Side-chain substitutions in a minibinder against a PqqD family protein

The target was a PqqD family protein from Thermoprotei.

Target sequence: MSEEHTADTGAKSRYEEIRALKPLRQGTFLGEEGEKFYVAKSEEEVYELSPLAYYIWLLCDGEHTVEDVANTISSEVNMPLEDIVEPLVEVLESLHGAQLVVY

Starting binder sequence: QNKKFKFRIITLESYGQKIFFKKLFFRLYEEKGGENASEKDMKEIEKRLKEVYLKIKKKASSVKEPYAEEFLKALKEMRQ

Modelled complex:
């Protein structure tokens, strides 16, 4: 079966599953080069992150819920929360799949 | 000296960032009247997108690690 076309609905559902969790970043920030941000997962594996992915990773301090992160971004960039949820979930799931955050 | 930097770079997909800026653009575009937006309006939208992008980047540059200087040097050598 193909996925549903309404990605917004899928992201909202996933958001509700994780909104109270407190993601904790893994790895060590190494620096910025060429519009990219580098996080060492180990001495042998370095992840190249977009600015938004790195910003979200930095916010994942184990003390803020996913909802807290969404509200922080919403306030910082002056965008309504409903516009933040989908990109936030996409970034968090990418970071989690790379083991750069843990729930 | 260089033997402590044997690593590979793995690019994390940036779909979330693309979605983020697409939503921001659409909101700003509709605020300017959509198809009725002037050339000046479109330049203002571009300016706002750049401002948000730079704000996000600025958050990243607030953290410094001693290890980072050696890494950045090695990274530049790898790409030359």
């Amino acid at each position: 079966m193909s996925e549903e076309h309404t990605a917004d609905t899928g992201a909202k559902s996933r958001y509700e599953e994780i909104r109270a969790l407190k993601p904790l970043r893994q790895g060590t920030f190494l620096g910025e080069e060429g519009e990219k941000f580098y996080v060492a997962k180990s001495e042998e594996e370095v992840y190249e992150l977009s600015p938004l992915a790195y910003y979200i990773w930095l916010l994942c301090d184990g003390e803020h819920t996913v909802e807290d992160v969404a509200n922080t971004i919403s306030s910082e960039v002056n965008m309504p929360l409903e516009d933040i949820v989908e990109p936030l979930v996409e970034v968090l799931e990418s970071l989690h799949g790379a083991q750069l955050v843990v729930y | 000296q260089n033997k402590k930097f044997k690593f590979r770079i793995i690019t994390l997909e940036s779909y979330g960032q693309k979605i983020f800026f697409k939503k921001l653009f659409f909101r700003l575009y509709e605020e300017k009247g959509g198809e009725n937006a002037s050339e000046k309006d479109m330049k203002e939208i571009e300016k706002r997108l750049k401002e948000v992008y730079l704000k996000i980047k600025k958050k990243a540059s607030s953290v410094k690690e001693p290890y980072a200087e050696e890494f950045l040097k090695a990274l530049k050598e790898m790409r030359q």

All structures and binding outcomes described here were computed predictions, and none was measured experimentally.

1. The first step combined I9W and T11H in the binder's strand, where Ile9 lay against target Tyr38 and Glu48, and Thr11 hydrogen-bonded to that same glutamate. Predicted binding was far weaker, and the starting design remained the current lead. Trp9 touched only Tyr38, while His11 kept a hydrogen bond to Glu48. The bulkier rings may have fitted poorly along the target's strand, but their effects could not be separated.

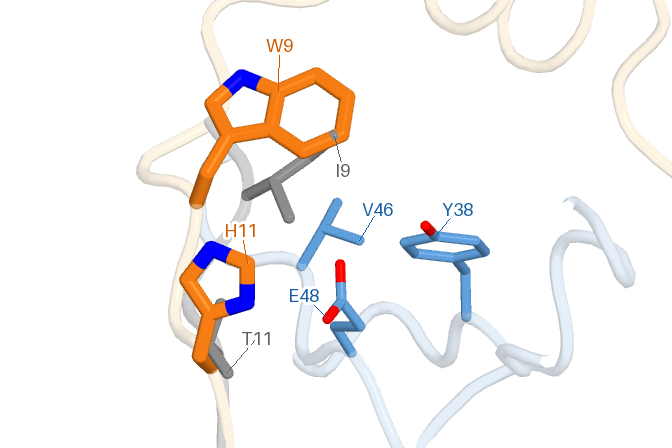
I9W and T11H, with old side chains in gray, new ones in orange, and target Tyr38, Val46 and Glu48 in blue. Dashes in these pictures mark polar contacts in a single prediction; a bond that most other predictions lack is treated as absent in the text.

2. In the binder's second helix, Y53F removed the hydroxyl from a tyrosine that hydrogen-bonded to target Glu35 and rested on Pro51. Predicted binding was about the same, and the substitution was not kept. Phe53 packed against both target residues, suggesting that the ring mattered more than the hydrogen bond.

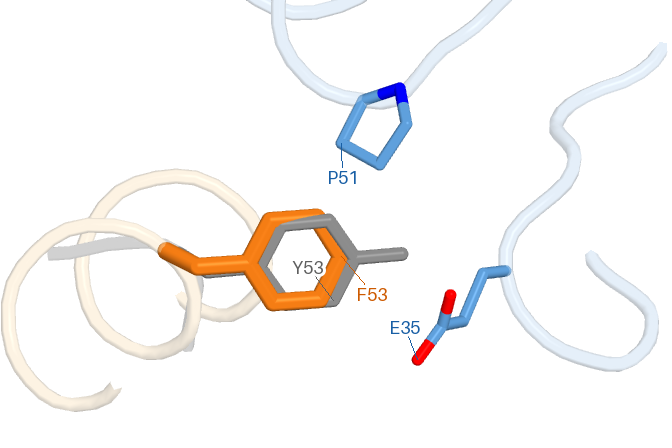
Y53F beside target Glu35 and Pro51.

3. Q17S and F20K were made together in the binder's first helix. Gln17 had touched target Leu52 and hydrogen-bonded to its backbone, while Phe20 sat among target Leu52, Val77, Met79, Ile84 and Pro87. The pair gave far weaker predicted binding and was discarded. Ser17 made no lasting contact, Lys20 lay against target Pro87, Glu90 and Val91 with a salt bridge to Glu90, and binder Ile19 lost its packing. A salt bridge was probably a poor exchange for an aromatic ring in a hydrophobic patch, although the loss of Gln17 may also have contributed.

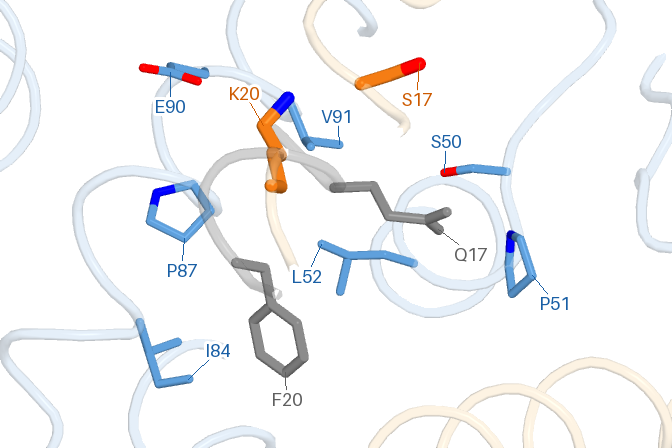
Q17S and F20K, with target residues including Leu52, Ile84, Pro87 and Glu90.

4. The next step paired G16E with R27M in the same helix. Binder Gly16 had only grazed target Leu52, Pro87, Glu90 and Val91, and binder Arg27 had touched target Pro80 and formed a salt bridge with Asp83. Predicted binding became far weaker, so neither was retained. Glu16 met target Glu90 and Val91 and hydrogen-bonded to Ser94, Met27 touched target Met79, Pro80 and Asp83, and binder Ile19 lost contact with Pro87 and Glu90. Crowding an acid beside Glu90, removing the salt bridge, or both could explain the decline.

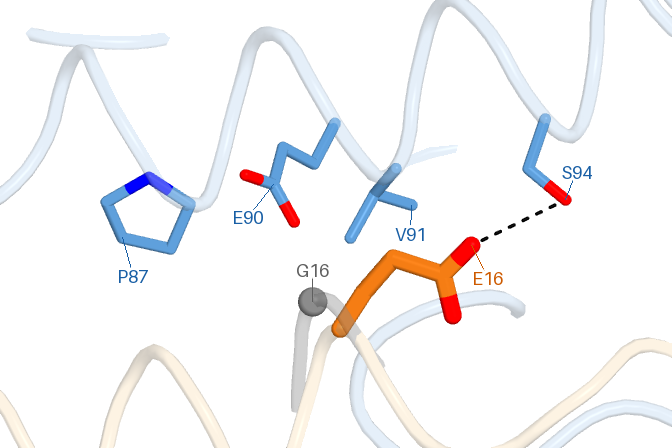
G16E among target Pro87, Glu90, Val91 and Ser94.

5. E65Y changed a binder loop residue that lightly brushed target Thr28 and Phe29, while R79V replaced a third-helix arginine that formed a salt bridge with target Glu48. There was little change in predicted binding, and the current lead stood. Tyr65 packed against Phe29, and Val79 had no persistent partner. Either both substitutions were nearly neutral or their effects cancelled.

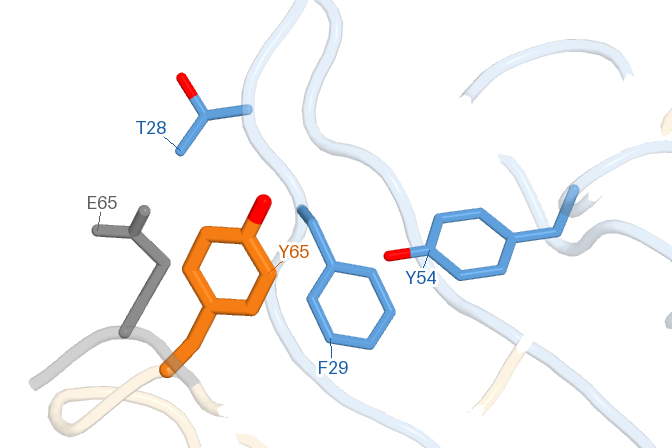
E65Y with target Thr28, Phe29 and Tyr54.

6. E46M replaced a glutamate in the binder's second helix that had no regular contact with the target. Predicted binding stayed level, and the substitution was set aside. Met46 did not engage the target either, which probably explained why its chemistry mattered little.

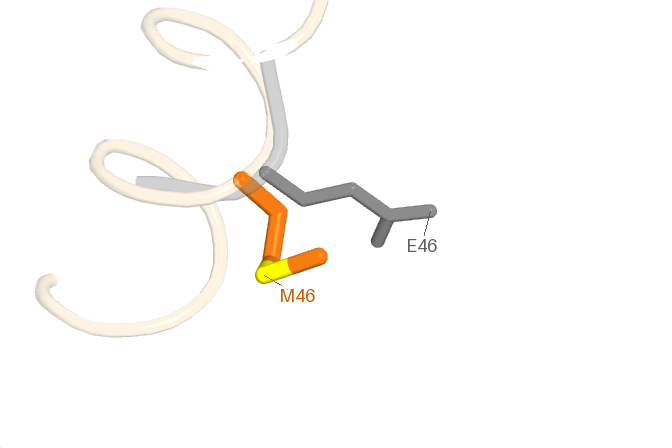
E46M, with no target residue near enough to be drawn.

7. R8A shortened a residue of the binder's strand that formed a salt bridge with target Glu45 and main-chain hydrogen bonds with Glu44 and Val46. This left predicted binding essentially unchanged, and Arg8 was retained. Ala8 lost the salt bridge but preserved the main-chain bonds, so the position appeared to contribute chiefly through strand pairing.

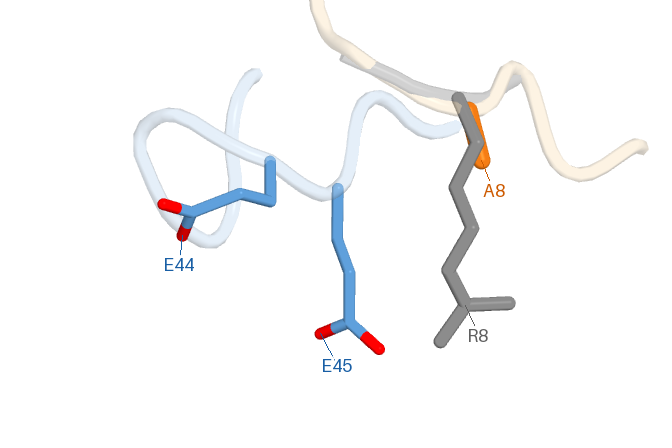
R8A next to target Glu44 and Glu45.

8. In the binder's third helix, A68E replaced an alanine that scarcely reached target Leu30 and Gly31. Predicted binding was stronger, and this variant became the current lead. Glu68 packed against Gly31 and hydrogen-bonded to the backbone of target Glu32. The longer side chain probably spanned a gap to the target's strand, where glycine leaves the main chain accessible.

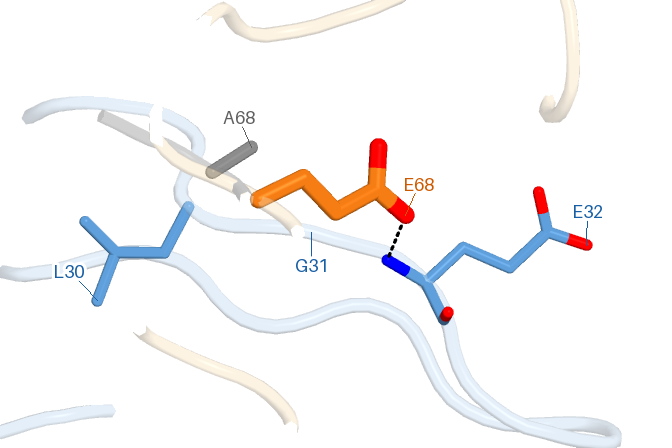
A68E alongside target Leu30, Gly31 and Glu32.

9. K76R altered a lysine in the binder's third helix that had no stable target contact in the current lead. Predicted binding hardly moved, so Lys76 stayed. Arg76 packed against target Glu33 and formed a salt bridge with it. Meanwhile, binder Glu68 lost its contacts, and binder Tyr67 engaged target Phe29, Gly31 and Glu32, so the gains and losses may have balanced.

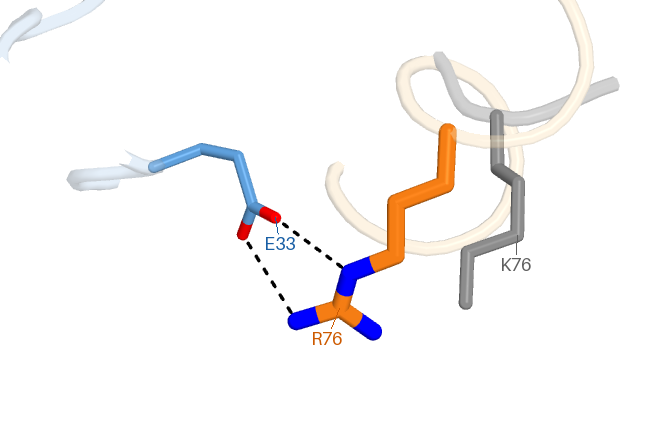
K76R with target Glu33.

10. L12Y was made in the loop after the binder's strand. Leu12 had nestled among target Tyr47, Leu49, Ser94 and Leu95 and shared a main-chain hydrogen bond with Glu48. The result was weaker predicted binding, and the substitution was dropped. Tyr12 touched target Tyr47, Ser94 and Ala98 and bonded to the Ser94 backbone, but lost Leu49, Leu95 and the bond to Glu48. The larger, more polar side chain apparently could not settle where leucine had.

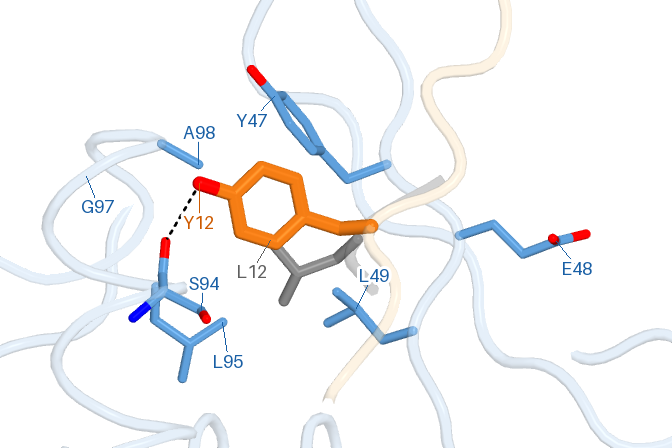
L12Y amid target residues including Tyr47, Leu49, Ser94, Leu95 and Ala98.

11. This step joined I19L in the binder's first helix with E65N in the loop before its third. Ile19 had contacted target Glu86, Pro87 and Glu90, and Glu65 by now rested on target Phe29. Together they made predicted binding stronger, and both entered the current lead. Leu19 kept Glu86 and Pro87, while Asn65 touched target Leu30 and hydrogen-bonded to the backbones of Phe29 and Leu30. Binder Glu13 and Gln17 also gained hydrogen bonds to target Ser94 and Ser50, respectively. The added bonding plausibly helped, but neither substitution could be credited alone.

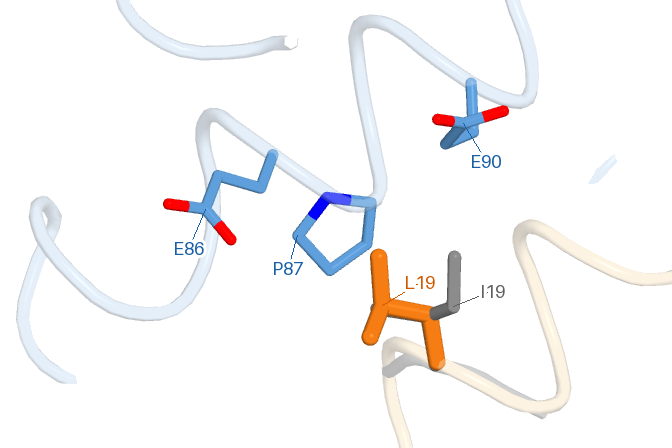
I19L against target Glu86, Pro87 and Glu90.

12. K76R was then applied to the new current lead, in which binder Lys76 still lacked a steady partner. Predicted binding was much as before, and the substitution was not adopted. Arg76 formed a salt bridge with target Glu33 as binder Arg79 lost its own, suggesting that one arginine had merely replaced the other.

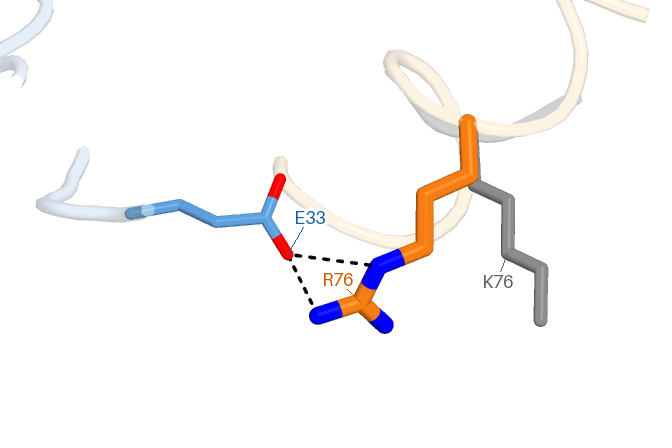
K76R shown beside target Glu33.

13. N65S shortened the binder loop residue that touched target Leu30 and bonded to the backbones of Phe29 and Leu30. Stronger predicted binding followed, making this variant the current lead. Ser65 kept those hydrogen bonds and packed against both residues. Binder Tyr67 gained contact with target Thr28 and Leu30, and binder Glu68 exchanged its bond to the target's Glu32 backbone for a main-chain bond with Leu30. The smaller side chain probably let this segment lie closer to the target's strand.

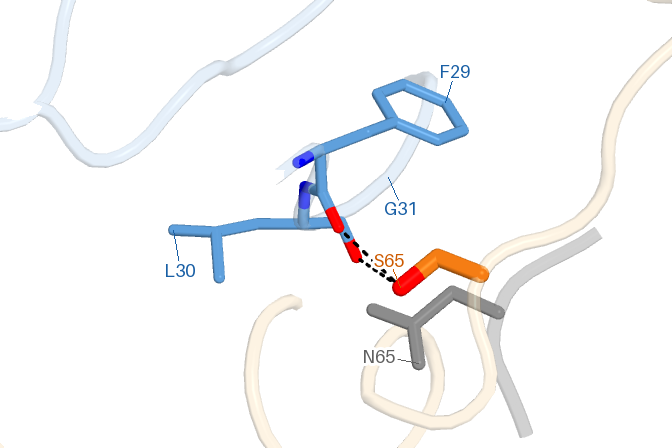
N65S with target Phe29, Leu30 and Gly31.

14. E68S replaced the binder's third-helix glutamate that lay on target Gly31 and made the main-chain bond with Leu30. Predicted binding was weaker, so Glu68 was kept. Ser68 only skimmed those residues, much as alanine had. Since both short side chains fared worse than glutamate, reach seemed important here, perhaps because side-chain packing held the backbone in position.

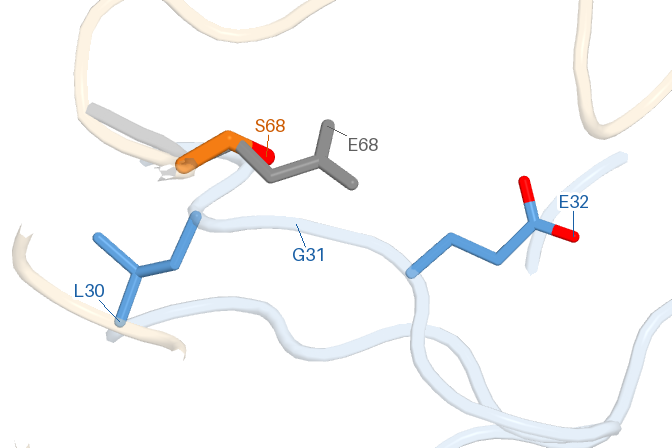
E68S near target Leu30, Gly31 and Glu32.

15. Near the binder's C terminus, R79K replaced an arginine that now formed a salt bridge with target Glu33 and a hydrogen bond with Tyr38. No appreciable difference in predicted binding emerged, and the current lead was unchanged. Lys79 held neither contact. Those interactions may have been worth little, as is common for polar contacts that compete with water.

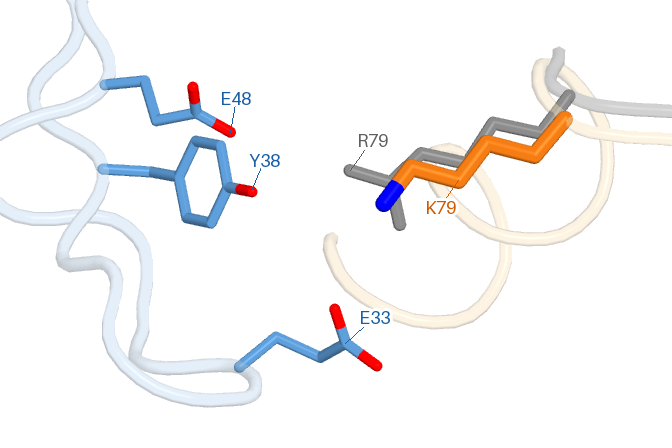
R79K with target Glu33, Tyr38 and Glu48.

16. L12I exchanged the binder's loop leucine, which contacted target Tyr47, Leu49, Ser94 and Leu95 and bonded to the Glu48 backbone, for its isomer. Predicted binding was comparable, and Leu12 remained. Ile12 kept Tyr47, Leu49 and the main-chain bond, and touched target Leu100 in place of Ser94 and Leu95. Unlike tyrosine, an aliphatic residue of the same size seemed to fit without disturbing the strand pairing.

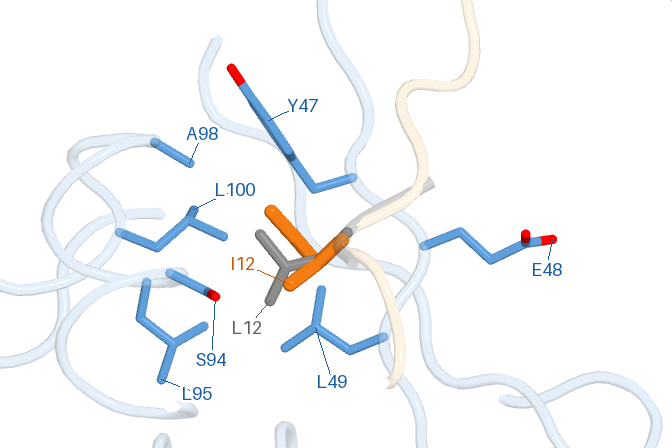
L12I among target residues including Tyr47, Glu48, Leu49 and Leu100.

The best design overall was the one from step 13, which differed from the start by I19L, E65S and A68E. Its predicted binding was far stronger than that of the starting design, and its interface was modelled with confidence.

Final binder sequence: QNKKFKFRIITLESYGQKLFFKKLFFRLYEEKGGENASEKDMKEIEKRLKEVYLKIKKKASSVKSPYEEEFLKALKEMRQ

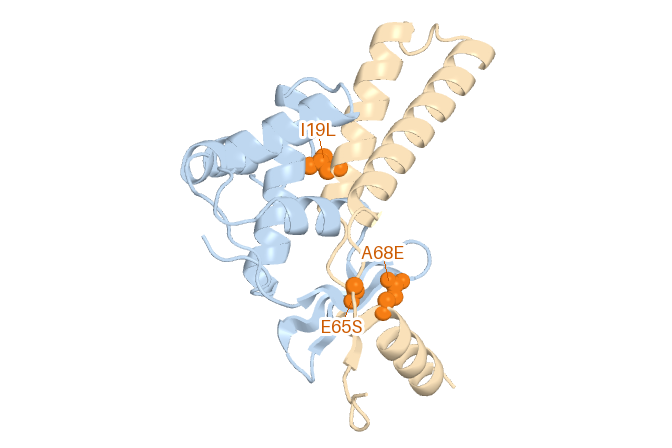
The whole final complex, with the target in pale blue, the binder in pale orange, and side chains that differ from the start as orange spheres.

Taken together, the predictions favored a binder whose residues 8 to 12 paired through their backbone with target Glu44, Val46 and Glu48, with leucine or isoleucine at position 12. In the binder's first helix, they favored keeping Phe20 in the hydrophobic patch around target Leu52, Val77 and Ile84, along with binder Gly16, Gln17 and Arg27, although these were tested only in pairs, as was Leu19. Along the target's strand from Phe29 to Gly31, they preferred a small hydrogen-bonding serine at binder position 65 and the longer glutamate at 68.

The changes to avoid, according to the same predictions, were tyrosine at binder position 12, a short side chain at 68, and the combinations of rings at 9 and 11, Ser17 with Lys20, and Glu16 with Met27. Although the target surface was acidic, adding or removing salt bridges at binder positions 8, 76 and 79 made little difference. Predicted binding appeared to depend more on well-fitted hydrophobic side chains and on hydrogen bonds to the target's backbone.